The target was a HypC/HybG/HupF family hydrogenase formation chaperone from the Patescibacteria group.

Target sequence: MCLATPSKVVKIENDWAVVESLPTGKAGNNHQHRVNLALLKDVKIGDYLLIHDQLAINKVAENEAKQILKLIEDHRKH

Starting minibinder sequence: MKKSIEKYMINTAVQLAERVKEKIDDDDDDDEIIFELAEAAKQNDPTSAILILEIIIKKLEKKKKGKEMEKLLKALTSLIKDLEEVFEQ

A model of the two together, with the target as the first chain:
């Protein structure tokens, strides 16, 4: 099962973004990877994106991204 | 909590389908059907989400695009499989 996860844009390279995993309590914040921006418009550094299968599928607000990450982490522990 | 993650999976599938449909720049007359299915999916109905994903897959297959289309098809198909495994039909 592959859940869409939120990440923060730290760099933009044409049709790709480098995103950084969001820290919540336990996790570090040094996991960066590239994601495809083909589905979105007007993505800027600092935006929060939902990522599924290395595709950015939506932009979300910062507090929404944190709520989503908490939901995913709570599910993973159970 | 389990219900919250299931609702999140349904909403994620709908969001991906809508984003892919927007990119297709489609000229088909199925916007109303997709809208109605999206509204049903938001009522925690995974079958409606799967149907939307299947509609979008058929649209992509008609366009006969290259590697980008193959990546999108794989992502859409993966979500259908995930929904079917989590939500017994």
């Amino acid at each position: 099962m592959c859940l869409a996860t939120p990440s923060k844009v730290v760099k933009i390279e044409n049709d790709w973004a480098v995103v950084e995993s969001l820290p919540t309590g336990k996790a570090g914040n040094n996991h960066q990877h590239r994601v495809n921006l083909a589905l979105l418009k007007d993505v800027k550094i600092g935006d929060y994106l939902l990522i599924h299968d290395q595709l950015a599928i939506n932009k979300v607000a910062e507090n929404e991204a944190k709520q989503i990450l908490k939901l995913i982490e709570d599910h993973r522990k159970h | 909590m389990k219900k919250s993650i299931e609702k999140y999976m349904i909403n994620t599938a709908v969001q991906l389908a809508e984003r892919v449909k927007e990119k297709i720049d489609d000229d088909d007359d199925d916007d109303e059907i997709i809208f109605e299915l999206a509204e049903a999916a938001k009522q925690n109905d995974p079958t409606s989400a799967i149907l939307i994903l299947e509609i979008i897959i058929k649209k992509l297959e008609k366009k006969k695009k290259g590697k980008e289309m193959e990546k999108l098809l794989k992502a859409l198909t993966s979500l259908i499989k995930d929904l079917e495994e989590v939500f017994e039909q």

All structures and binding effects described here came from computational prediction rather than from experiment.

The substitutions p.Tyr8Trp + p.Leu16Met in the binder weakened predicted binding to the target. In helix 1, Tyr8 had hydrogen-bonded to the backbone of target Ala4 and rested against target Ile68 and Leu71. Tryptophan reached target Leu3 and Leu50 but gave up Leu71 and the hydrogen bond, which may have needed the tyrosine hydroxyl. Met16 kept leucine's contact with target Ile57 and added His52. The starting design remained the running best.

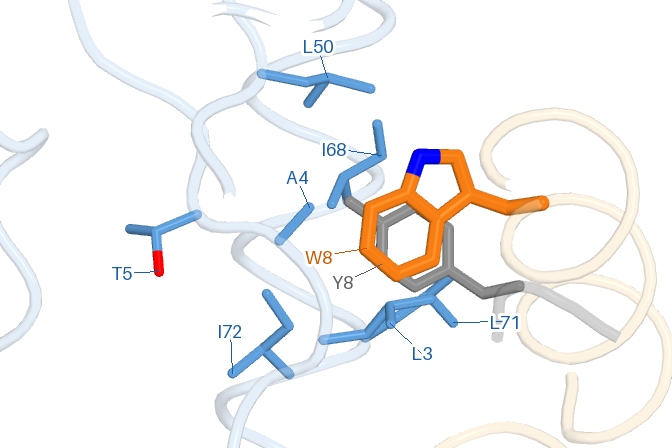
p.Tyr8Trp near target Ala4, Leu50, Ile68 and Leu71, with the old side chain gray, the new one orange and target residues blue. Each close-up shows one of several predicted models, with close polar atoms joined by dashes; some don't hold up in repeat predictions, and the text doesn't count them.

Within the binder, p.Thr12Val + p.Lys71Ile + p.Ser78Asp increased predicted affinity. In helix 4, Lys71 had only grazed the target, whereas Ile71 settled against target Trp16, Asn36 and Leu55. Val12 also sat more closely on target Ala4 than threonine had. Better nonpolar packing plausibly outweighed placing Asp78 beside the like-charged target Asp53, although no substitution was tried alone. This variant became the running best.

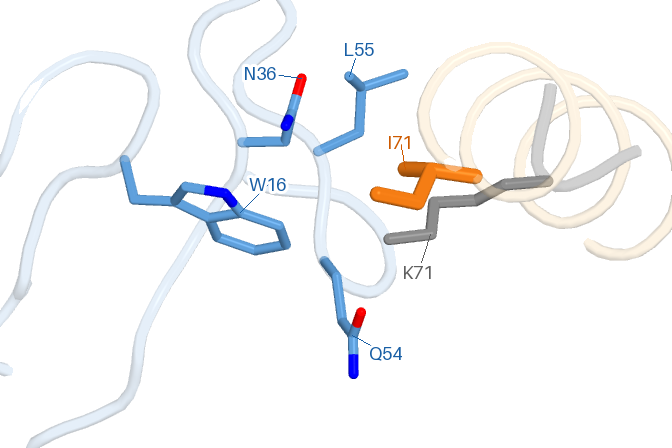
p.Lys71Ile with target Trp16, Asn36, Gln54 and Leu55.

The p.Tyr8Leu + p.Gln15Arg + p.Leu79Lys variant was predicted to engage the target far less strongly than the running best did. Leu8 lost the hydrogen bond to target Ala4 and only brushed target Ile68. Arg15 still touched target Asn58, but without glutamine's hydrogen bond. Lys79 gained a hydrogen bond to target His52, apparently too little to compensate, and binder Ile71 slipped off target Trp16 and Asn36.

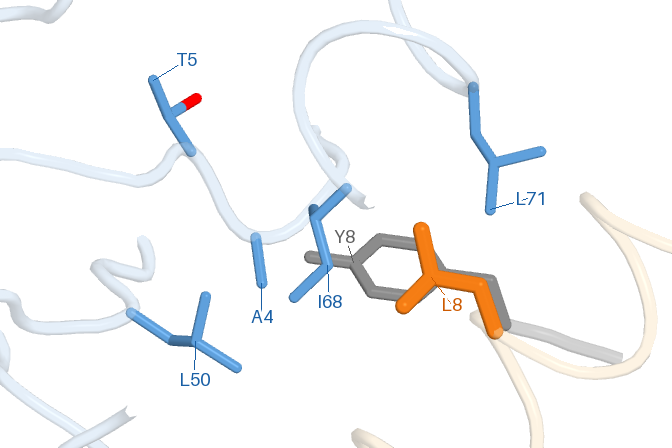
p.Tyr8Leu with target Ala4, Ile68 and Leu71.

When placed in the running best, p.Arg19Asn + p.Ala75Thr + p.Leu79Met shifted predicted binding favorably. Asn19 preserved arginine's contact with target Leu39 and its hydrogen bond to the target Ile57 backbone, losing the one to Asn58. Thr75 lay against target His52 and Leu55, though alanine's backbone hydrogen bond to His52 disappeared. Met79 left that histidine. With gains and losses so mixed, the contacts gave no clear explanation. All three substitutions were carried forward.

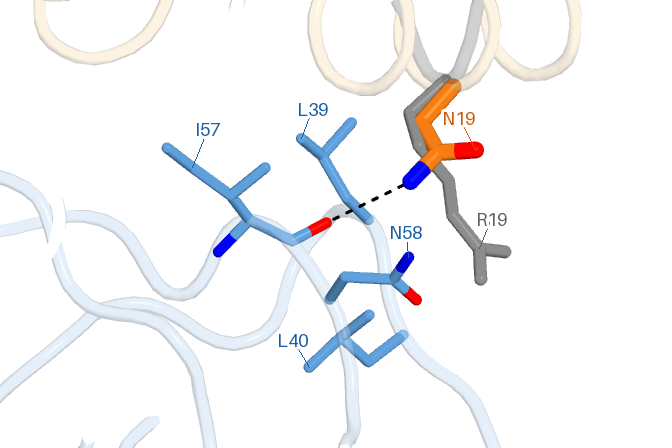
p.Arg19Asn with target Leu39, Ile57 and Asn58.

With p.Lys23Gln + p.Asp82His, the modelled interaction was undermined. Lys23 had lain along target Ala38 and Leu39 and hydrogen-bonded to the Ala38 backbone, while glutamine scarcely reached either. His82 engaged target Cys2 and His52, but both it and binder Val86 lost contact with target Met1. Looser packing at these two sites may have been the cost.

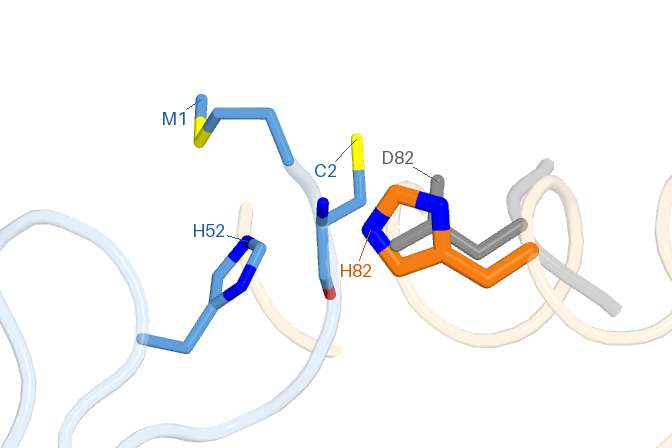
p.Asp82His with target Met1, Cys2 and His52.

Against the running best, p.Leu16Asp + p.Leu72Ala + p.Asp78Asn was predicted to be far worse. No reliable binding arrangement emerged, so new contacts could not be read. Binder Leu16 had covered target Ile57, Leu72 had covered target Leu39 and Leu55, and Asp78 had adjoined target His52. Putting a carboxylate against the nonpolar Ile57 was a likely liability.

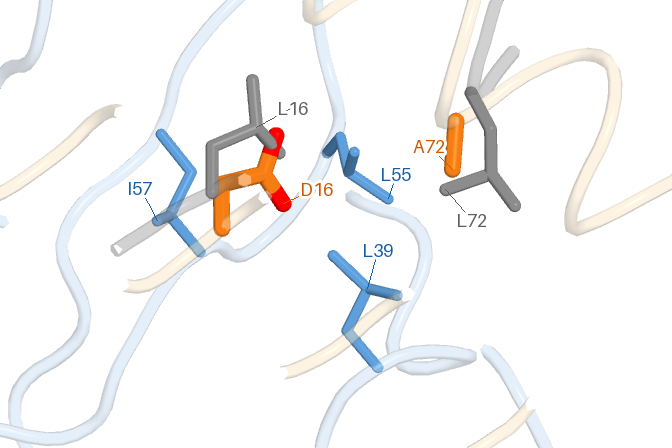
p.Leu16Asp and p.Leu72Ala with target Leu39, Leu55 and Ile57.

The substitutions p.Met1Lys + p.Leu16Phe + p.Asp82Tyr greatly weakened predicted binding. Binder position 1 made no lasting contact before or after. Phe16 spread from target Ile57 onto Leu39 and Leu55, and Tyr82 extended from target Met1 to Cys2, Leu3 and His52. Elsewhere, binder Ile5 lost target Leu3 and binder Lys67 lost target Trp16. The bulky rings may have disturbed the fit of the helices despite touching more residues.

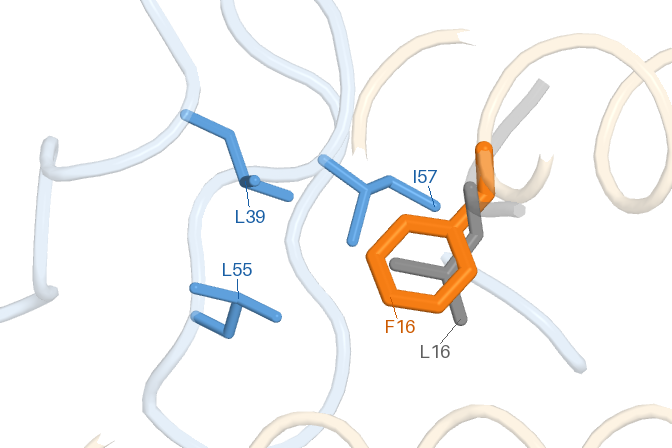
p.Leu16Phe with target Leu39, Leu55 and Ile57.

Within the binder, p.Ser4Gly + p.Ile5Arg + p.Leu72Tyr decreased predicted affinity. Ile5 had nestled among target Leu3, Leu71 and His75. Arginine hydrogen-bonded to His75 but abandoned both leucines, probably a poor trade on a largely nonpolar patch. Gly4 stayed marginal to the interface and may have made helix 1 less stable. Tyr72 added target Ala38 to leucine's contacts, while binder Asn19 lost target Leu39.

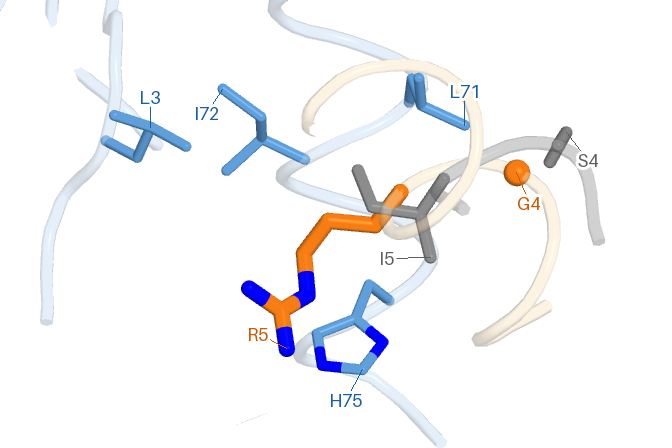
p.Ile5Arg and p.Ser4Gly with target Leu3, Leu71 and His75.

The p.Leu16Phe + p.Lys74Glu + p.Asp78Glu variant engaged the modelled target far less strongly than the running best did. Phe16 again spread over target Leu39, Leu55 and Ile57, and binder Ile71 lost target Trp16 and Asn36. Glu78 hydrogen-bonded to target His52, while Glu74 gave up lysine's salt bridge with target Asp53 and put another negative charge in that region. Phe16 was common to two large drops, which suggested crowding without proving it.

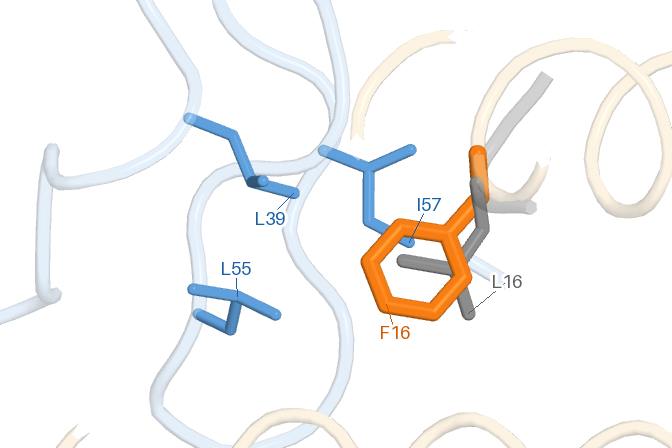
p.Leu16Phe beside target Leu39, Leu55 and Ile57.

Placed in the running best, p.Ile71His + p.Leu72Gly + p.Asp78Asn shifted predicted binding very unfavorably, leaving the binder without a trustworthy placement. Ile71 had contacted target Trp16, Asn36, Gln54 and Leu55, with Leu72 beside it on target Leu39 and Leu55. A polar ring followed by a helix-weakening glycine plausibly disrupted this patch. The share of Asn78 could not be separated.

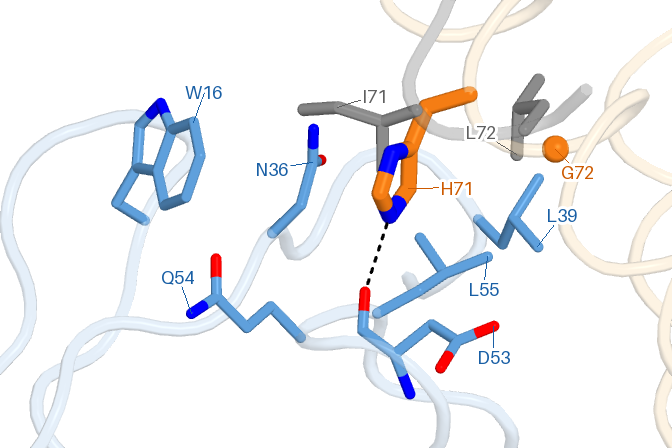
p.Ile71His and p.Leu72Gly with target Trp16, Asn36, Leu39 and Leu55.

With p.Val20Ala + p.Leu72Ala + p.Asp78Ser, the predicted interaction was essentially undisturbed. Ala20 still reached target Leu39, but Ala72 only skimmed target Leu55 and Ser78 drew back from target His52. Binder Met79 and Asp82 picked up that histidine, perhaps compensating. The tolerance of Ala72 here pointed toward Asp16 or Asn78 in the earlier p.Leu16Asp + p.Leu72Ala + p.Asp78Asn variant. The running best was unchanged.

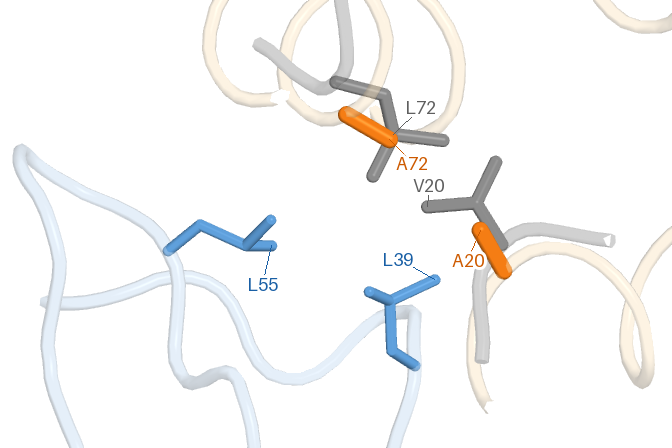
p.Leu72Ala and p.Val20Ala with target Leu39 and Leu55.

Compared with the running best, p.Val20Met + p.Glu68Gln + p.Ile71Gly came out far worse in predicted binding. Met20 kept valine's contact with target Leu39, and Gln68 removed a like-charge pairing with target Asp15 while loosening from target Ala38. Gly71 lost everything isoleucine had touched around target Trp16 and Leu55, which seemed the likeliest cause.

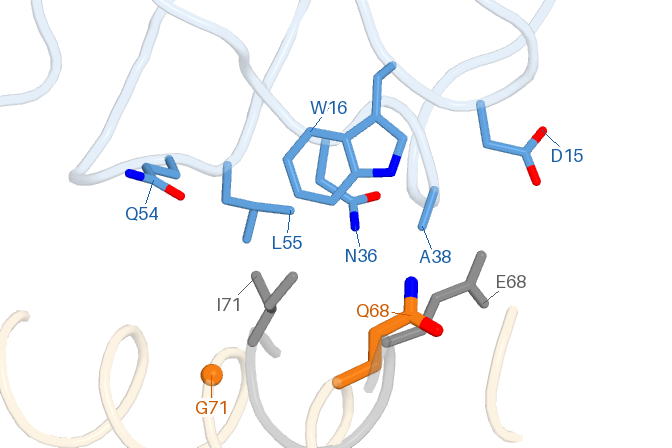
p.Ile71Gly and p.Glu68Gln with target Asp15, Trp16, Asn36, Ala38 and Leu55.

The substitutions p.Ile52Ala + p.Lys74Asn in the binder strengthened predicted binding. Binder position 52, in helix 3, had no steady contact with the target as either residue, and Asn74 lost the salt bridge to target Asp53 without replacing it. The contacts did not explain the gain, but the bridge was evidently dispensable. This variant became the running best.

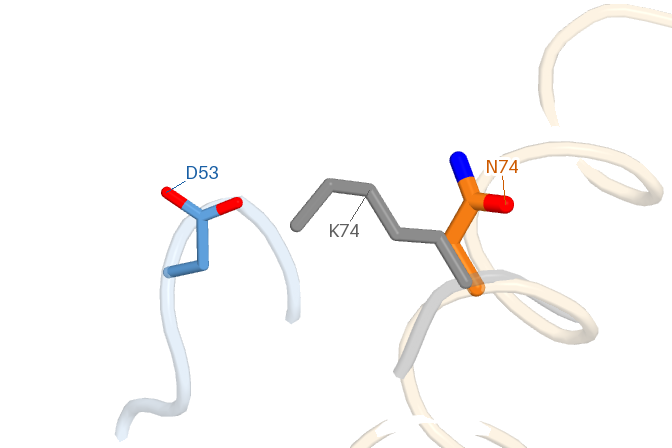
p.Lys74Asn with target Asp53.

Within the binder, p.Leu16Ala + p.Lys23Ala + p.Met79Pro sharply decreased predicted affinity, and no dependable complex was obtained. The alanines shortened side chains that had met target Ile57, Ala38 and Leu39. Met79 had contributed little contact, but proline there could have kinked helix 4. Lost packing, a distorted fold or both may have been responsible.

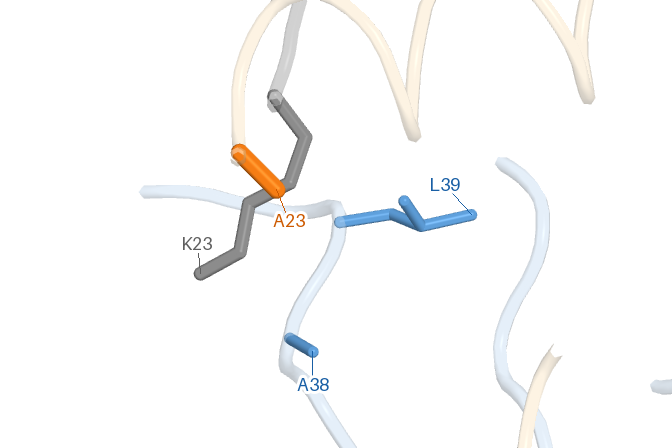
p.Lys23Ala with target Ala38 and Leu39, the variant laid onto the earlier design's pose.

The p.Ser4Asn + p.Leu16Arg + p.Asn19Asp variant was predicted to engage the target far less strongly than the running best did, and its position was uncertain. Ser4 had been peripheral, but the other substitutions put charges where the binder met target Leu39 and Ile57. Arginine was an unlikely match for that nonpolar surface, and Asp19 lacked the amide that had probably donated a hydrogen bond to the Ile57 backbone.

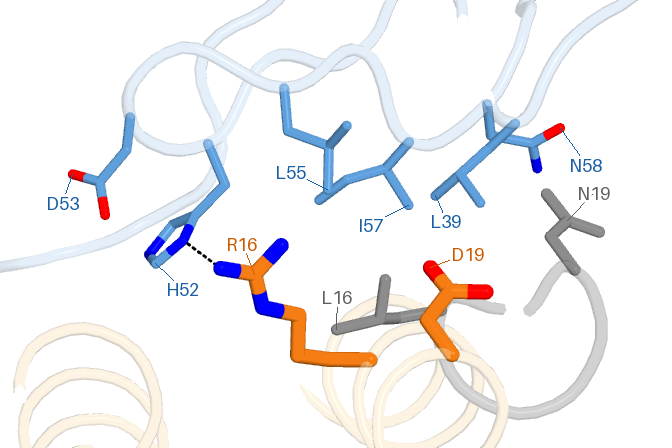
p.Leu16Arg and p.Asn19Asp with target Leu39, Leu55, Ile57 and Asn58.

When placed in the running best, p.Lys23Val + p.Glu68Ala + p.Phe87Met shifted predicted binding favorably. Val23 gave up lysine's hydrogen bond and contact with target Ala38 but held target Leu39, which Gln23 had hardly reached. Ala68 removed the negative charge near target Asp15, and position 87 stayed clear of the target. Retained nonpolar contact and reduced repulsion could both have helped. All three substitutions were kept.

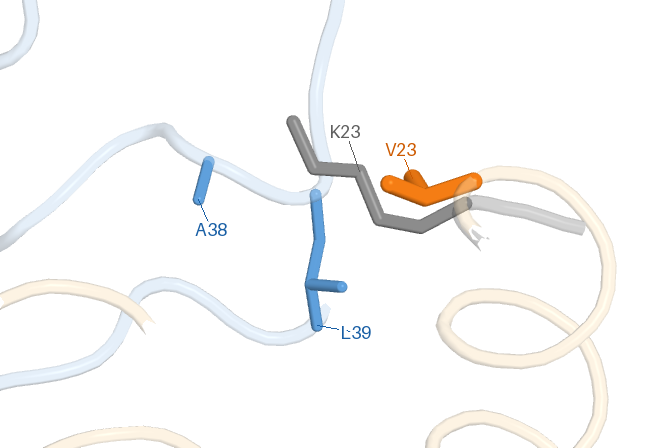
p.Lys23Val with target Ala38 and Leu39.

That variant was the overall best, with a confidently modelled interface and far better predicted binding than the start. It carried p.Thr12Val + p.Arg19Asn + p.Lys23Val + p.Ile52Ala + p.Glu68Ala + p.Lys71Ile + p.Lys74Asn + p.Ala75Thr + p.Ser78Asp + p.Leu79Met + p.Phe87Met.

Final sequence: MKKSIEKYMINVAVQLAENVKEVIDDDDDDDEIIFELAEAAKQNDPTSAILALEIIIKKLEKKKKGKAMEILLNTLTDMIKDLEEVMEQ

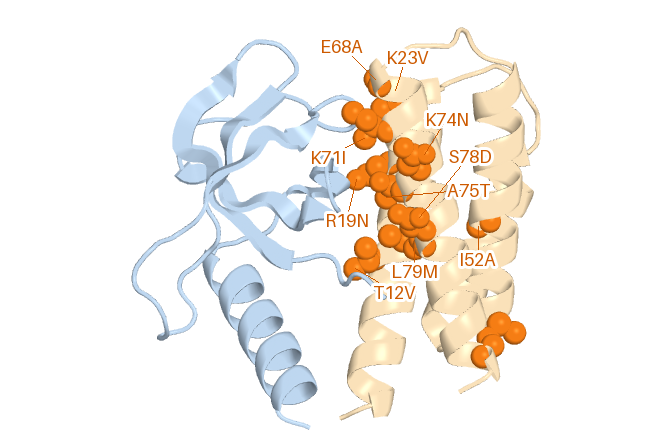
The final complex, with the target pale blue, the binder pale orange and side chains that differ from the start as orange spheres.

The predictions favored an interface carried by binder helices 1 and 4, with medium-sized nonpolar side chains at its center: Leu16 on target Ile57, and Ile71 on target Trp16 and Leu55. Around these, they favored binder Ile5 against target Leu3 and Leu71, Val12 against target Ala4, Val23 against target Leu39, and Thr75 against target His52 and Leu55. The preferred polar anchors were binder Tyr8, Gln15, Asn19 and Asp82, hydrogen-bonded to target Ala4, Asn58, Ile57 and Cys2, respectively. Binder positions 20, 72 and 78 tolerated smaller residues together, and position 74 needed no salt bridge.

The predictions disfavored every variant that replaced binder Tyr8, Leu16 or Ile71, as well as those with glycine or proline introduced into the contact helices or new charges against the target's nonpolar patches. Because substitutions always came in groups, these single-position preferences remained inferences.